Student: A tryptophan on one of the target's helices sits in the middle of this site. The target is a STAS/SEC14 domain-containing protein from Hymenobacter: MASPEITDFLSLTHRPDLGVLVARWQRQPLPDELHQGYWQILEVALAQQCRFWLIDARRRDNANQQNTPWMMETFFPAVGAQLGHSVYVAFLFAPAHLTEIEADTSVPPLTYFDGRPYHVQRFTDEHHAMEWLAACQQAKQVG

The starting minibinder is: MEEELSIDRFILYLFRMRRGKADPDVSDEALDAAYERLRASSSFSRRFKRRMRRYYRLFLRARRRRA

Co-folded model of the target and the binder:
């Protein structure tokens, strides 16, 4: 799926059997690589019309909260605009990194996403993240 | 003196124009410079660069129609 130029720091795999786009950070990306990786995630999601994403950041050296403004002010609004329906994003973090995020008052709480066309949840366990995405899929099919 | 257009903002503009959003107030020279930096970057796949080239062509065509 992903080209060799992407696989150095980011692996992208669309799982149509699960209805999920799986993005796995392979190492700590350089600052430019972080933004470039997210733009490539959006392009693949758009091409596959996939609104349910698993983003595995467990191999990163840190949670990189310095990119929070870019994600909130630039990336997620672009995602909402491009896909036209709600997008659900499950982040996987190493436990220490999730603890850092939850303690950082500069990171918006998850209630920030209420009413927006992009929804975020954070996990340390891939099975729980996938269960959440499946539940989101069922809710959208009924609604 | 205008600030250099970042690759991030360039990509954002291409996605926005794809959806028919208003043309940003950015010079052709700034757009071309940002596009050349995107082409030269080794951190984008060939697939992604092809998609951005297509979006950029459509962006320029739409801009010419409004000029």
């Amino acid at each position: 799926m992903a080209s060799p130029e992407i696989t150095d720091f980011l692996s992208l795999t669309h799982r149509p059997d699960l209805g999920v786009l799986v993005a796995r950070w392979q190492r700590q990306p350089l600052p430019d690589e972080l933004h470039q990786g997210y733009w490539q995630i959006l392009e693949v999601a758009l091409a596959q019309q996939c609104r349910f994403w698993l983003i595995d950041a467990r191999r990163r050296d840190n949670a990189n909260q310095q990119n929070t403004p870019w994600m909130m002010e630039t990336f997620f609004p672009a995602v909402g605009a491009q896909l036209g329906h709600s997008v659900y994003v499950a982040f996987l973090f190493a436990p220490a990194h999730l603890t850092e995020i939850e303690a950082d008052t500069s990171v918006p709480p998850l209630t920030y996403f209420d009413g927006r066309p992009y929804h975020v949840q954070r996990f340390t366990d891939e099975h729980h993240a996938m269960e959440w995405l499946a539940a989101c899929q069922q809710a959208k099919q009924v609604g | 003196m205008e600030e250099e257009l970042s690759i991030d903002r360039f990509i954002l503009y291409l996605f926005r124009m794809r959806r028919g959003k208003a043309d940003p107030d950015v010079s052709d020279e700034a757009l071309d410079a940002a596009y050349e930096r995107l082409r030269a970057s080794s951190s984008f796949s060939r697939r992604f660069k092809r998609r951005m080239r297509r979006y950029y062509r459509l962006f320029l065509r739409a801009r010419r129609r409004r000029a």

How do they meet?

Tutor: That tryptophan, W39, touches the binder's D8, I11, L12, F15 and F48. Binder helix 1 also reaches target L46 and Q82, a loop meets Q36, and helix 3 faces E43. All structures and binding outcomes here are computed, not measured.

Student: Each round alters the best design so far, the reference. What about D to E at position 8, F to W at 44 and R to K at 51?

Tutor: They rank far worse, with no reliable placement. Binder D8 had hydrogen-bonded to target H35, W39 and W70, F44 lay against Q36 and Q40, and R51 paired with E43. Both charges survive, so shape may matter.

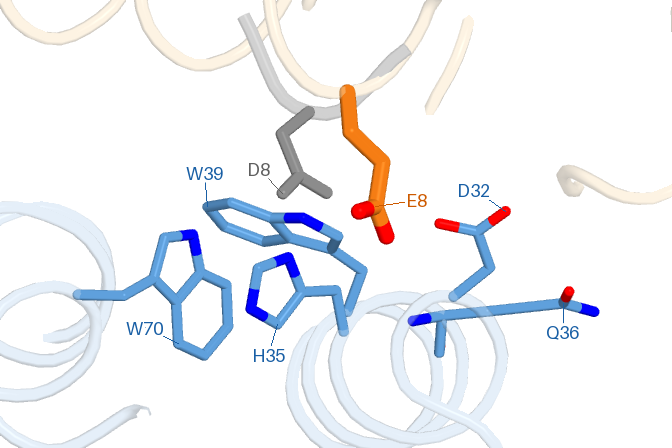
D to E at position 8 near target H35, W39 and W70, with the old side chain gray, the new orange and the target blue. Throughout, dashed lines are the polar contacts of just the one model drawn; the discussion ignores those that don't recur across predictions.

Student: Next, R to T at position 19, F to I at 44 and F to R at 48?

Tutor: Binding is predicted to weaken greatly, and the pose is uncertain. Binder R19 had touched target Q82, and F48 covered W39, Q40 and E43. Arginine may replace that ring poorly.

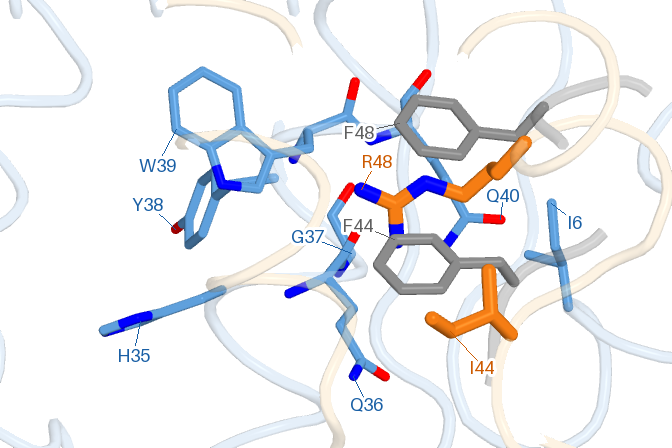
The swaps at 44 and 48, overlaid on the earlier pose near target Q36, W39 and Q40.

Student: And R to F at position 19 with K to R at 21?

Tutor: This pair ranks better and becomes the reference. The pose shifts: binder F19 meets target E43, L46 and A47 instead of Q82, while D8 leaves H35. Position 21, in a loop, makes no lasting contact either way. A ring covering nonpolar surface is the likelier cause, though it isn't isolated.

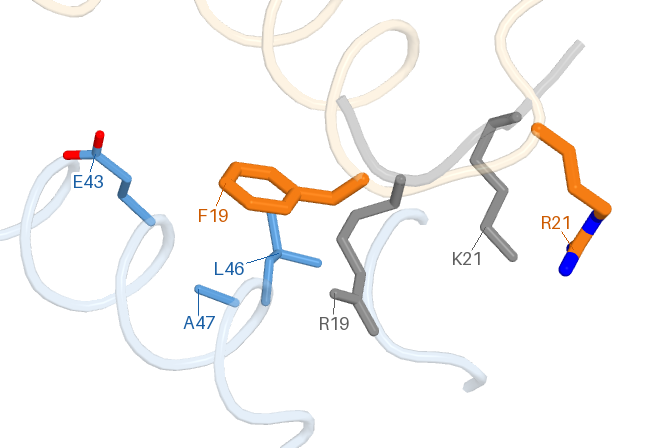
The swaps at 19 and 21 near target E43, L46 and A47, with the old binder overlaid on the new pose.

Student: What of L to T at position 12, R to W at 47 and F to Y at 48?

Tutor: They are predicted to be very harmful. In a shifted pose, the smaller, more polar binder T12 loses side-chain packing with target A78 and Q82, and Y48 loses W39. Position 47 only grazes the target, before and after.

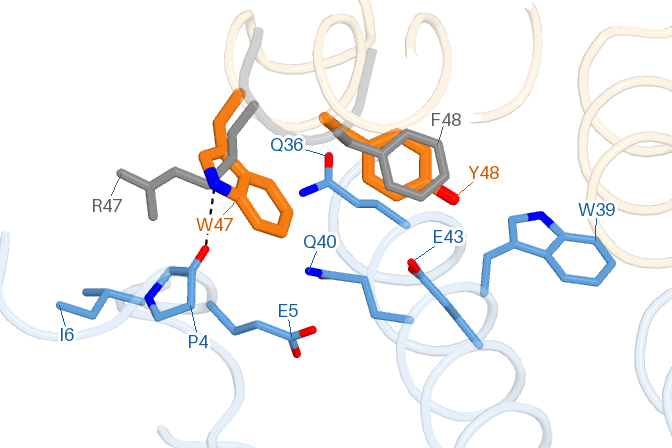
The swaps at 47 and 48 near target Q36, W39 and Q40.

Student: Suppose F to L at position 15, F to L at 19 and Y to M at 55?

Tutor: The design ranks far worse and cannot be placed reliably. Binder F15 had spanned target W39, L42, E43 and L46, with F19 alongside, and Y55 hydrogen-bonded to E43. Leucines offer less surface, and methionine lacks the hydroxyl.

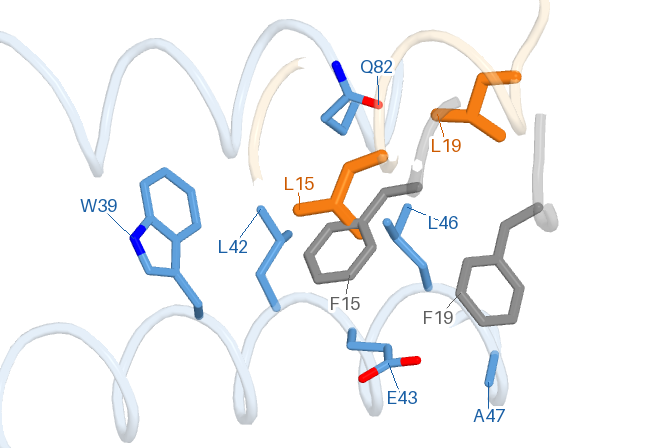
F to L at positions 15 and 19 near target W39, L42, L46 and A47.

Student: Then L to I at position 12 with F to N at 19?

Tutor: Predicted binding weakens sharply. The pose moves, and binder I12 keeps only target W39. Small, polar N19 abandons E43, L46 and A47 and just brushes Q82, plausibly leaving that patch uncovered.

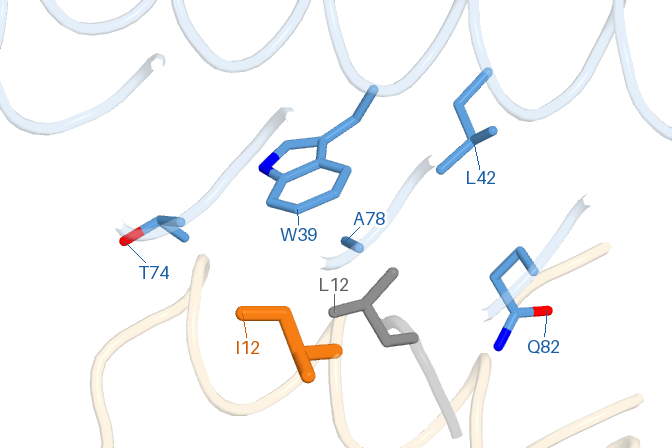
L to I at position 12 near target W39, A78 and Q82.

Student: How about R to N at position 16, F to M at 19 and S to K at 45?

Tutor: These rank far worse, leaving the pose unresolved. Binder R16 had hardly reached target Q82, but F19's ring is gone, as is the short S45 side chain that hydrogen-bonded to Q36. Either loss could matter.

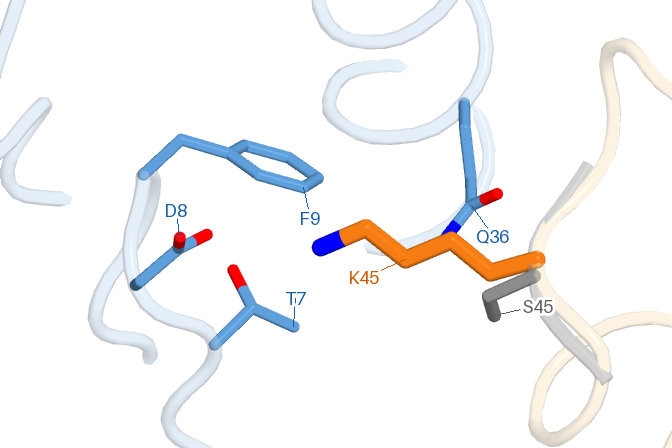
S to K at position 45, overlaid on the earlier pose near target Q36.

Student: And R to A at position 53?

Tutor: It is predicted to be harmless, ranking about level, and isn't kept. Neither side chain on this part of helix 3 steadily touches the target.

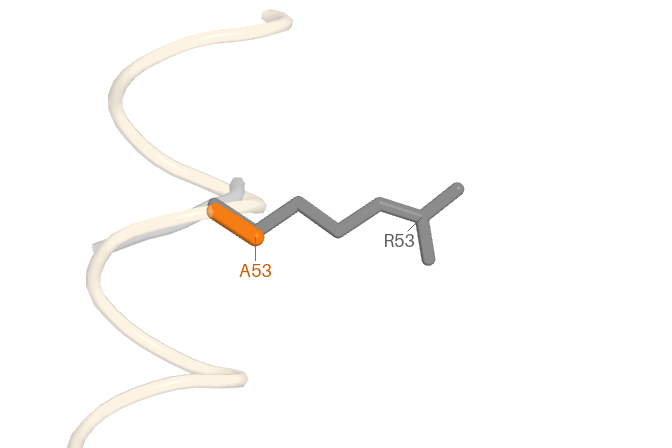
R to A at position 53, with no target residue close enough to draw.

Student: What follows S to Q at position 45 and R to I at 51?

Tutor: Predicted binding becomes much weaker, without a dependable pose. Binder S45 had bonded to target Q36, and R51 formed salt bridges with E5 and E43, which uncharged isoleucine cannot make.

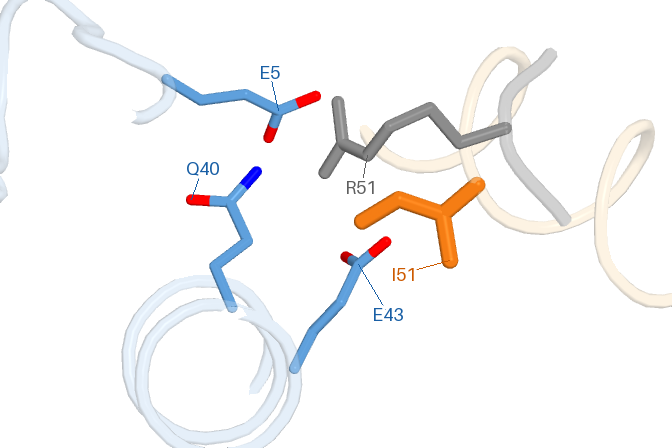
R to I at position 51 near target E5 and E43.

Student: Consider F to I at position 44, S to G at 45 and R to Q at 51.

Tutor: That ranks far worse. Binder I44 scarcely reaches target Q36, G45 keeps only the backbone bond to it, and Q51 loses the salt bridges. Neutral glutamine seems a poor match for those acids, though the loop changed too.

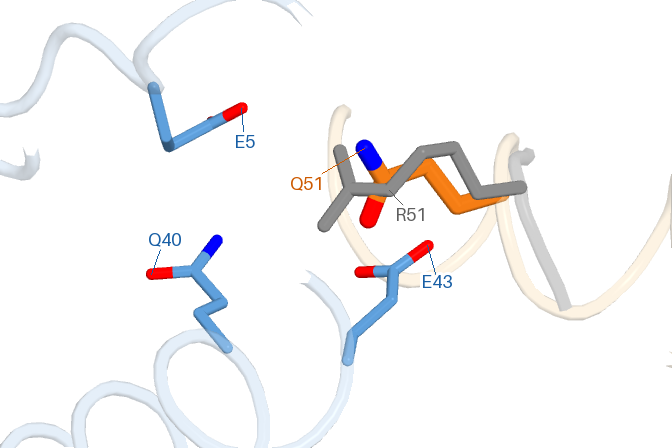
R to Q at position 51 near target E5 and E43.

Student: Now D to E at position 8, F to A at 48 and R to L at 51?

Tutor: They are predicted to be very harmful, and no trustworthy pose emerges. Binder D8 had bonded to target W39 and W70. Lengthening it, removing F48's ring from W39 and neutralizing R51 could each contribute.

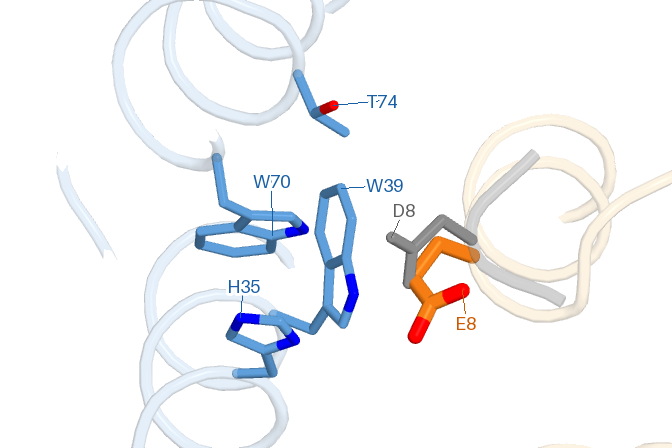
D to E at position 8, overlaid on the earlier pose near target W39 and W70.

Student: And R to G at position 16?

Tutor: This swap is predicted to strengthen binding and joins the reference. Both residues merely skim target Q82, so the contacts don't explain the gain.

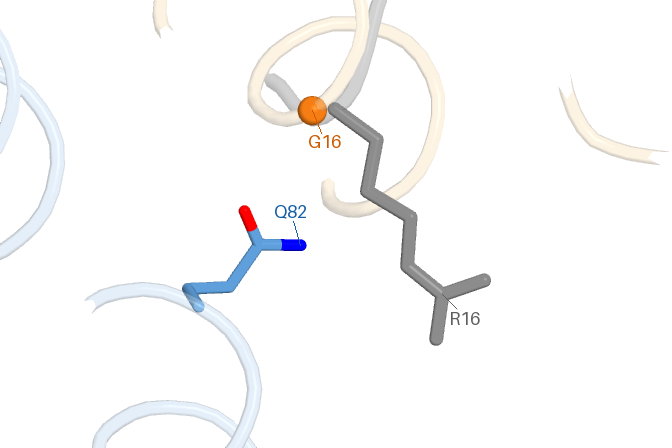
R to G at position 16 near target Q82.

Student: What about D to S at position 8, F to D at 44 and Y to L at 55?

Tutor: The result ranks far worse, its placement uncertain. The binder gives up the carboxylate that bonded to target W39 and W70, the ring against Q36 and the hydroxyl serving E43.

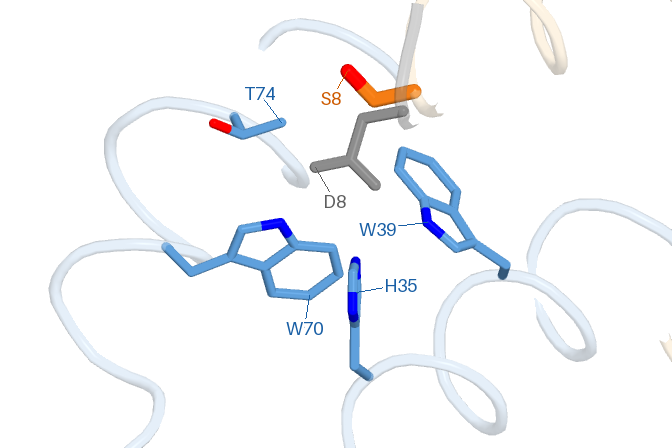
D to S at position 8, overlaid on the earlier pose near target W39 and W70.

Student: Next, D to E at position 8, S to Q at 42 and S to E at 43?

Tutor: Binding is predicted to weaken greatly. Binder E8 keeps its hydrogen bond to target W70 but not W39, and I11 slips off W39. In the loop, Q42 now grazes target D32, while the binder's new E43 sits close to that acid, probably repelling it.

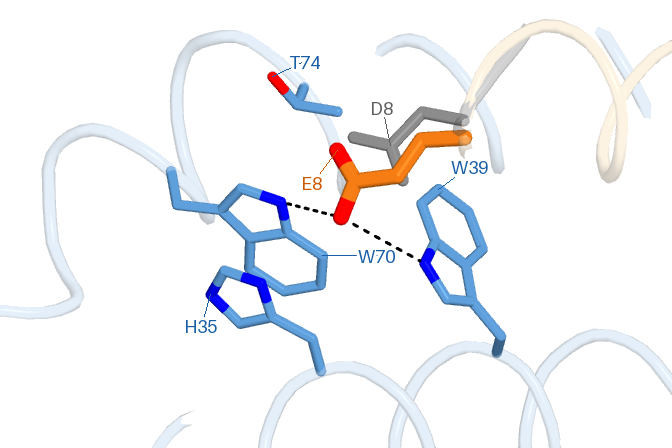
D to E at position 8 near target W39 and W70.

Student: And F to L at position 15 with F to Y at 44?

Tutor: They rank worse. Binder L15 retains target L42 and E43 but loses W39 and L46, while Y44 still rests against Q36. R21 gains contacts with A81 and Q82, apparently too little to offset the shorter reach at 15.

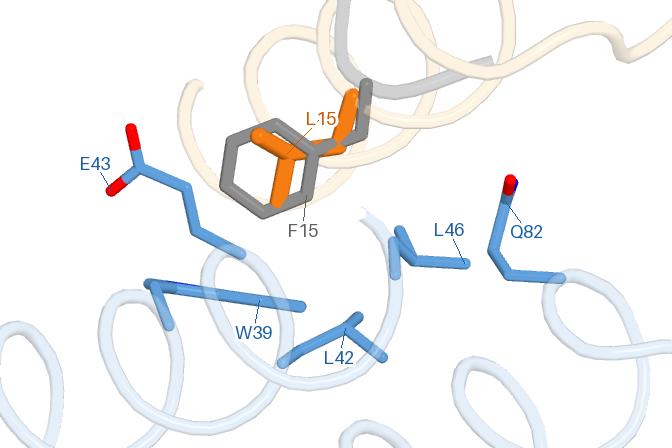
F to L at position 15 near target W39, L42, E43 and L46.

Student: What of L to I at position 12, F to Y at 44 and R to H at 47?

Tutor: Together they are predicted to be helpful and form the new reference. Binder I12 keeps target W39 and A78, Y44 keeps Q36, and H47 settles against E5, which arginine only brushed. None earns separate credit, but I12 and Y44 can be accommodated, casting suspicion on their earlier partners, N19 and L15.

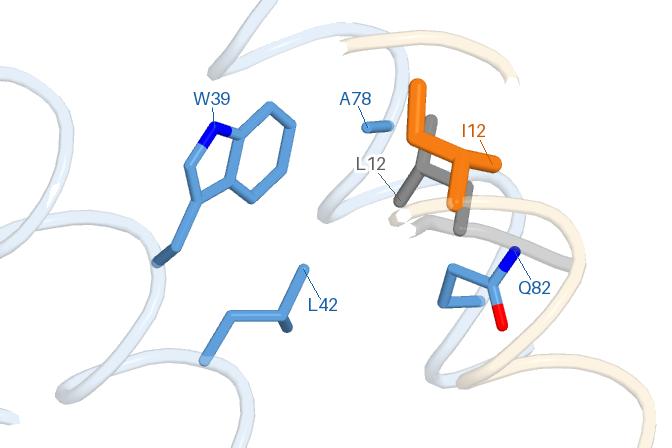
L to I at position 12 near target W39, A78 and Q82.

Student: Then D to F at position 8 and I to L at 11?

Tutor: They rank far worse, with no credible pose. Both binder positions had touched target W39. Phenylalanine cannot accept D8's hydrogen bonds from the tryptophans, which seems more disruptive than reshaping I11.

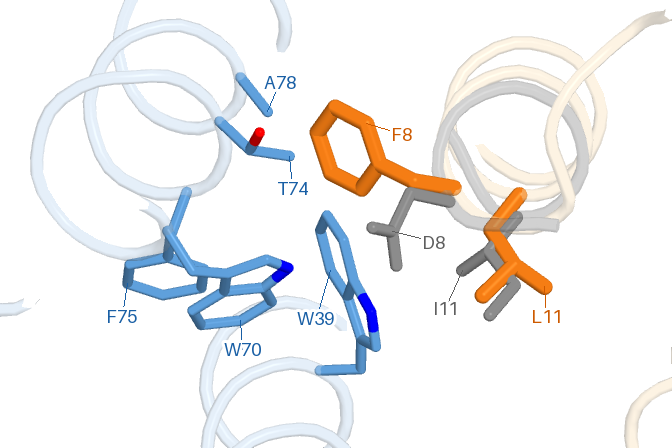
The swaps at 8 and 11, overlaid on the earlier pose near target W39 and W70.

Student: How about S to T at position 6, S to G at 42 and H to A at 47?

Tutor: They are predicted to be harmless, but bring no gain and aren't kept. Binder loop positions 6 and 42 stay without steady contacts, and A47 still touches target E5, suggesting histidine is dispensable.

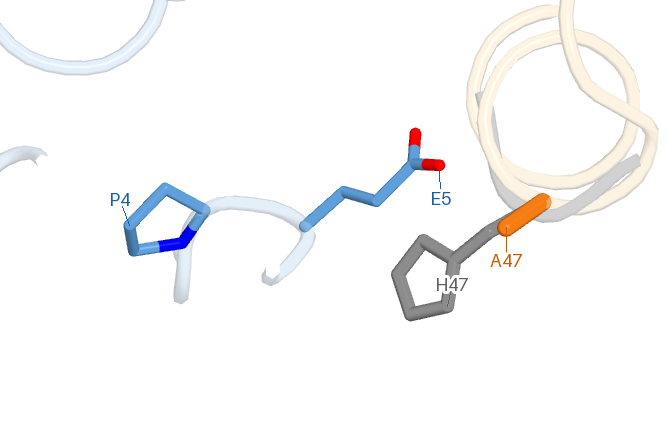
H to A at position 47 near target P4 and E5.

Student: And S to G at position 43?

Tutor: It ranks about the same, so the reference stands. Binder S43's hydrogen bond to target D32 gives way to glancing contacts, so that bond appears to add little.

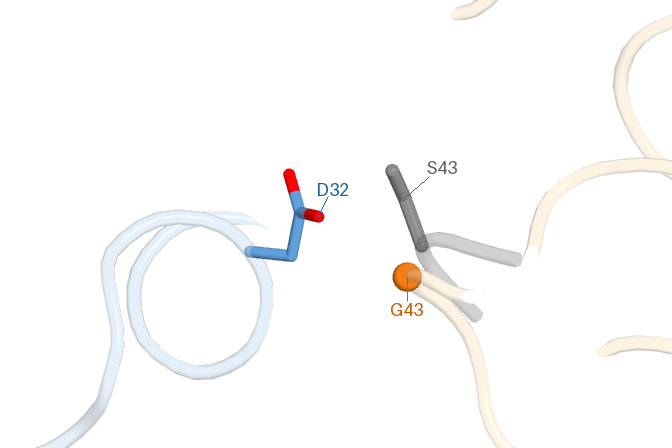
S to G at position 43 near target D32.

Student: Which design comes out best?

Tutor: The one carrying I12, G16, F19, R21, Y44 and H47. It ranks far better than the start, with a confidently predicted interface: MEEELSIDRFIIYLFGMRFGRADPDVSDEALDAAYERLRASSSYSRHFKRRMRRYYRLFLRARRRRA

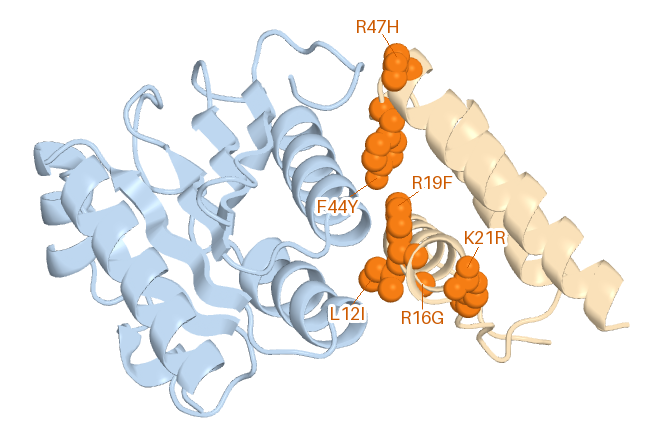
The final complex, target pale blue and binder pale orange, with side chains changed from the start as orange spheres.

Student: So what does this target want?

Tutor: The predictions favor aspartate at binder position 8, bonding to target W39 and W70, with nonpolar side chains at 11 and 12 and phenylalanines at 15 and 48 around W39. They favor F19 over L46 and A47, and glycine over arginine at 16. An aromatic at 44 and serine at 45 suit Q36, while R51 and Y55 suit the acidic patch around E43. Binder positions 43, 47 and 53 tolerate small residues.

They disfavor replacing D8, shrinking the rings, neutralizing R51 or placing an acid beside target D32, although each warning comes from combined swaps.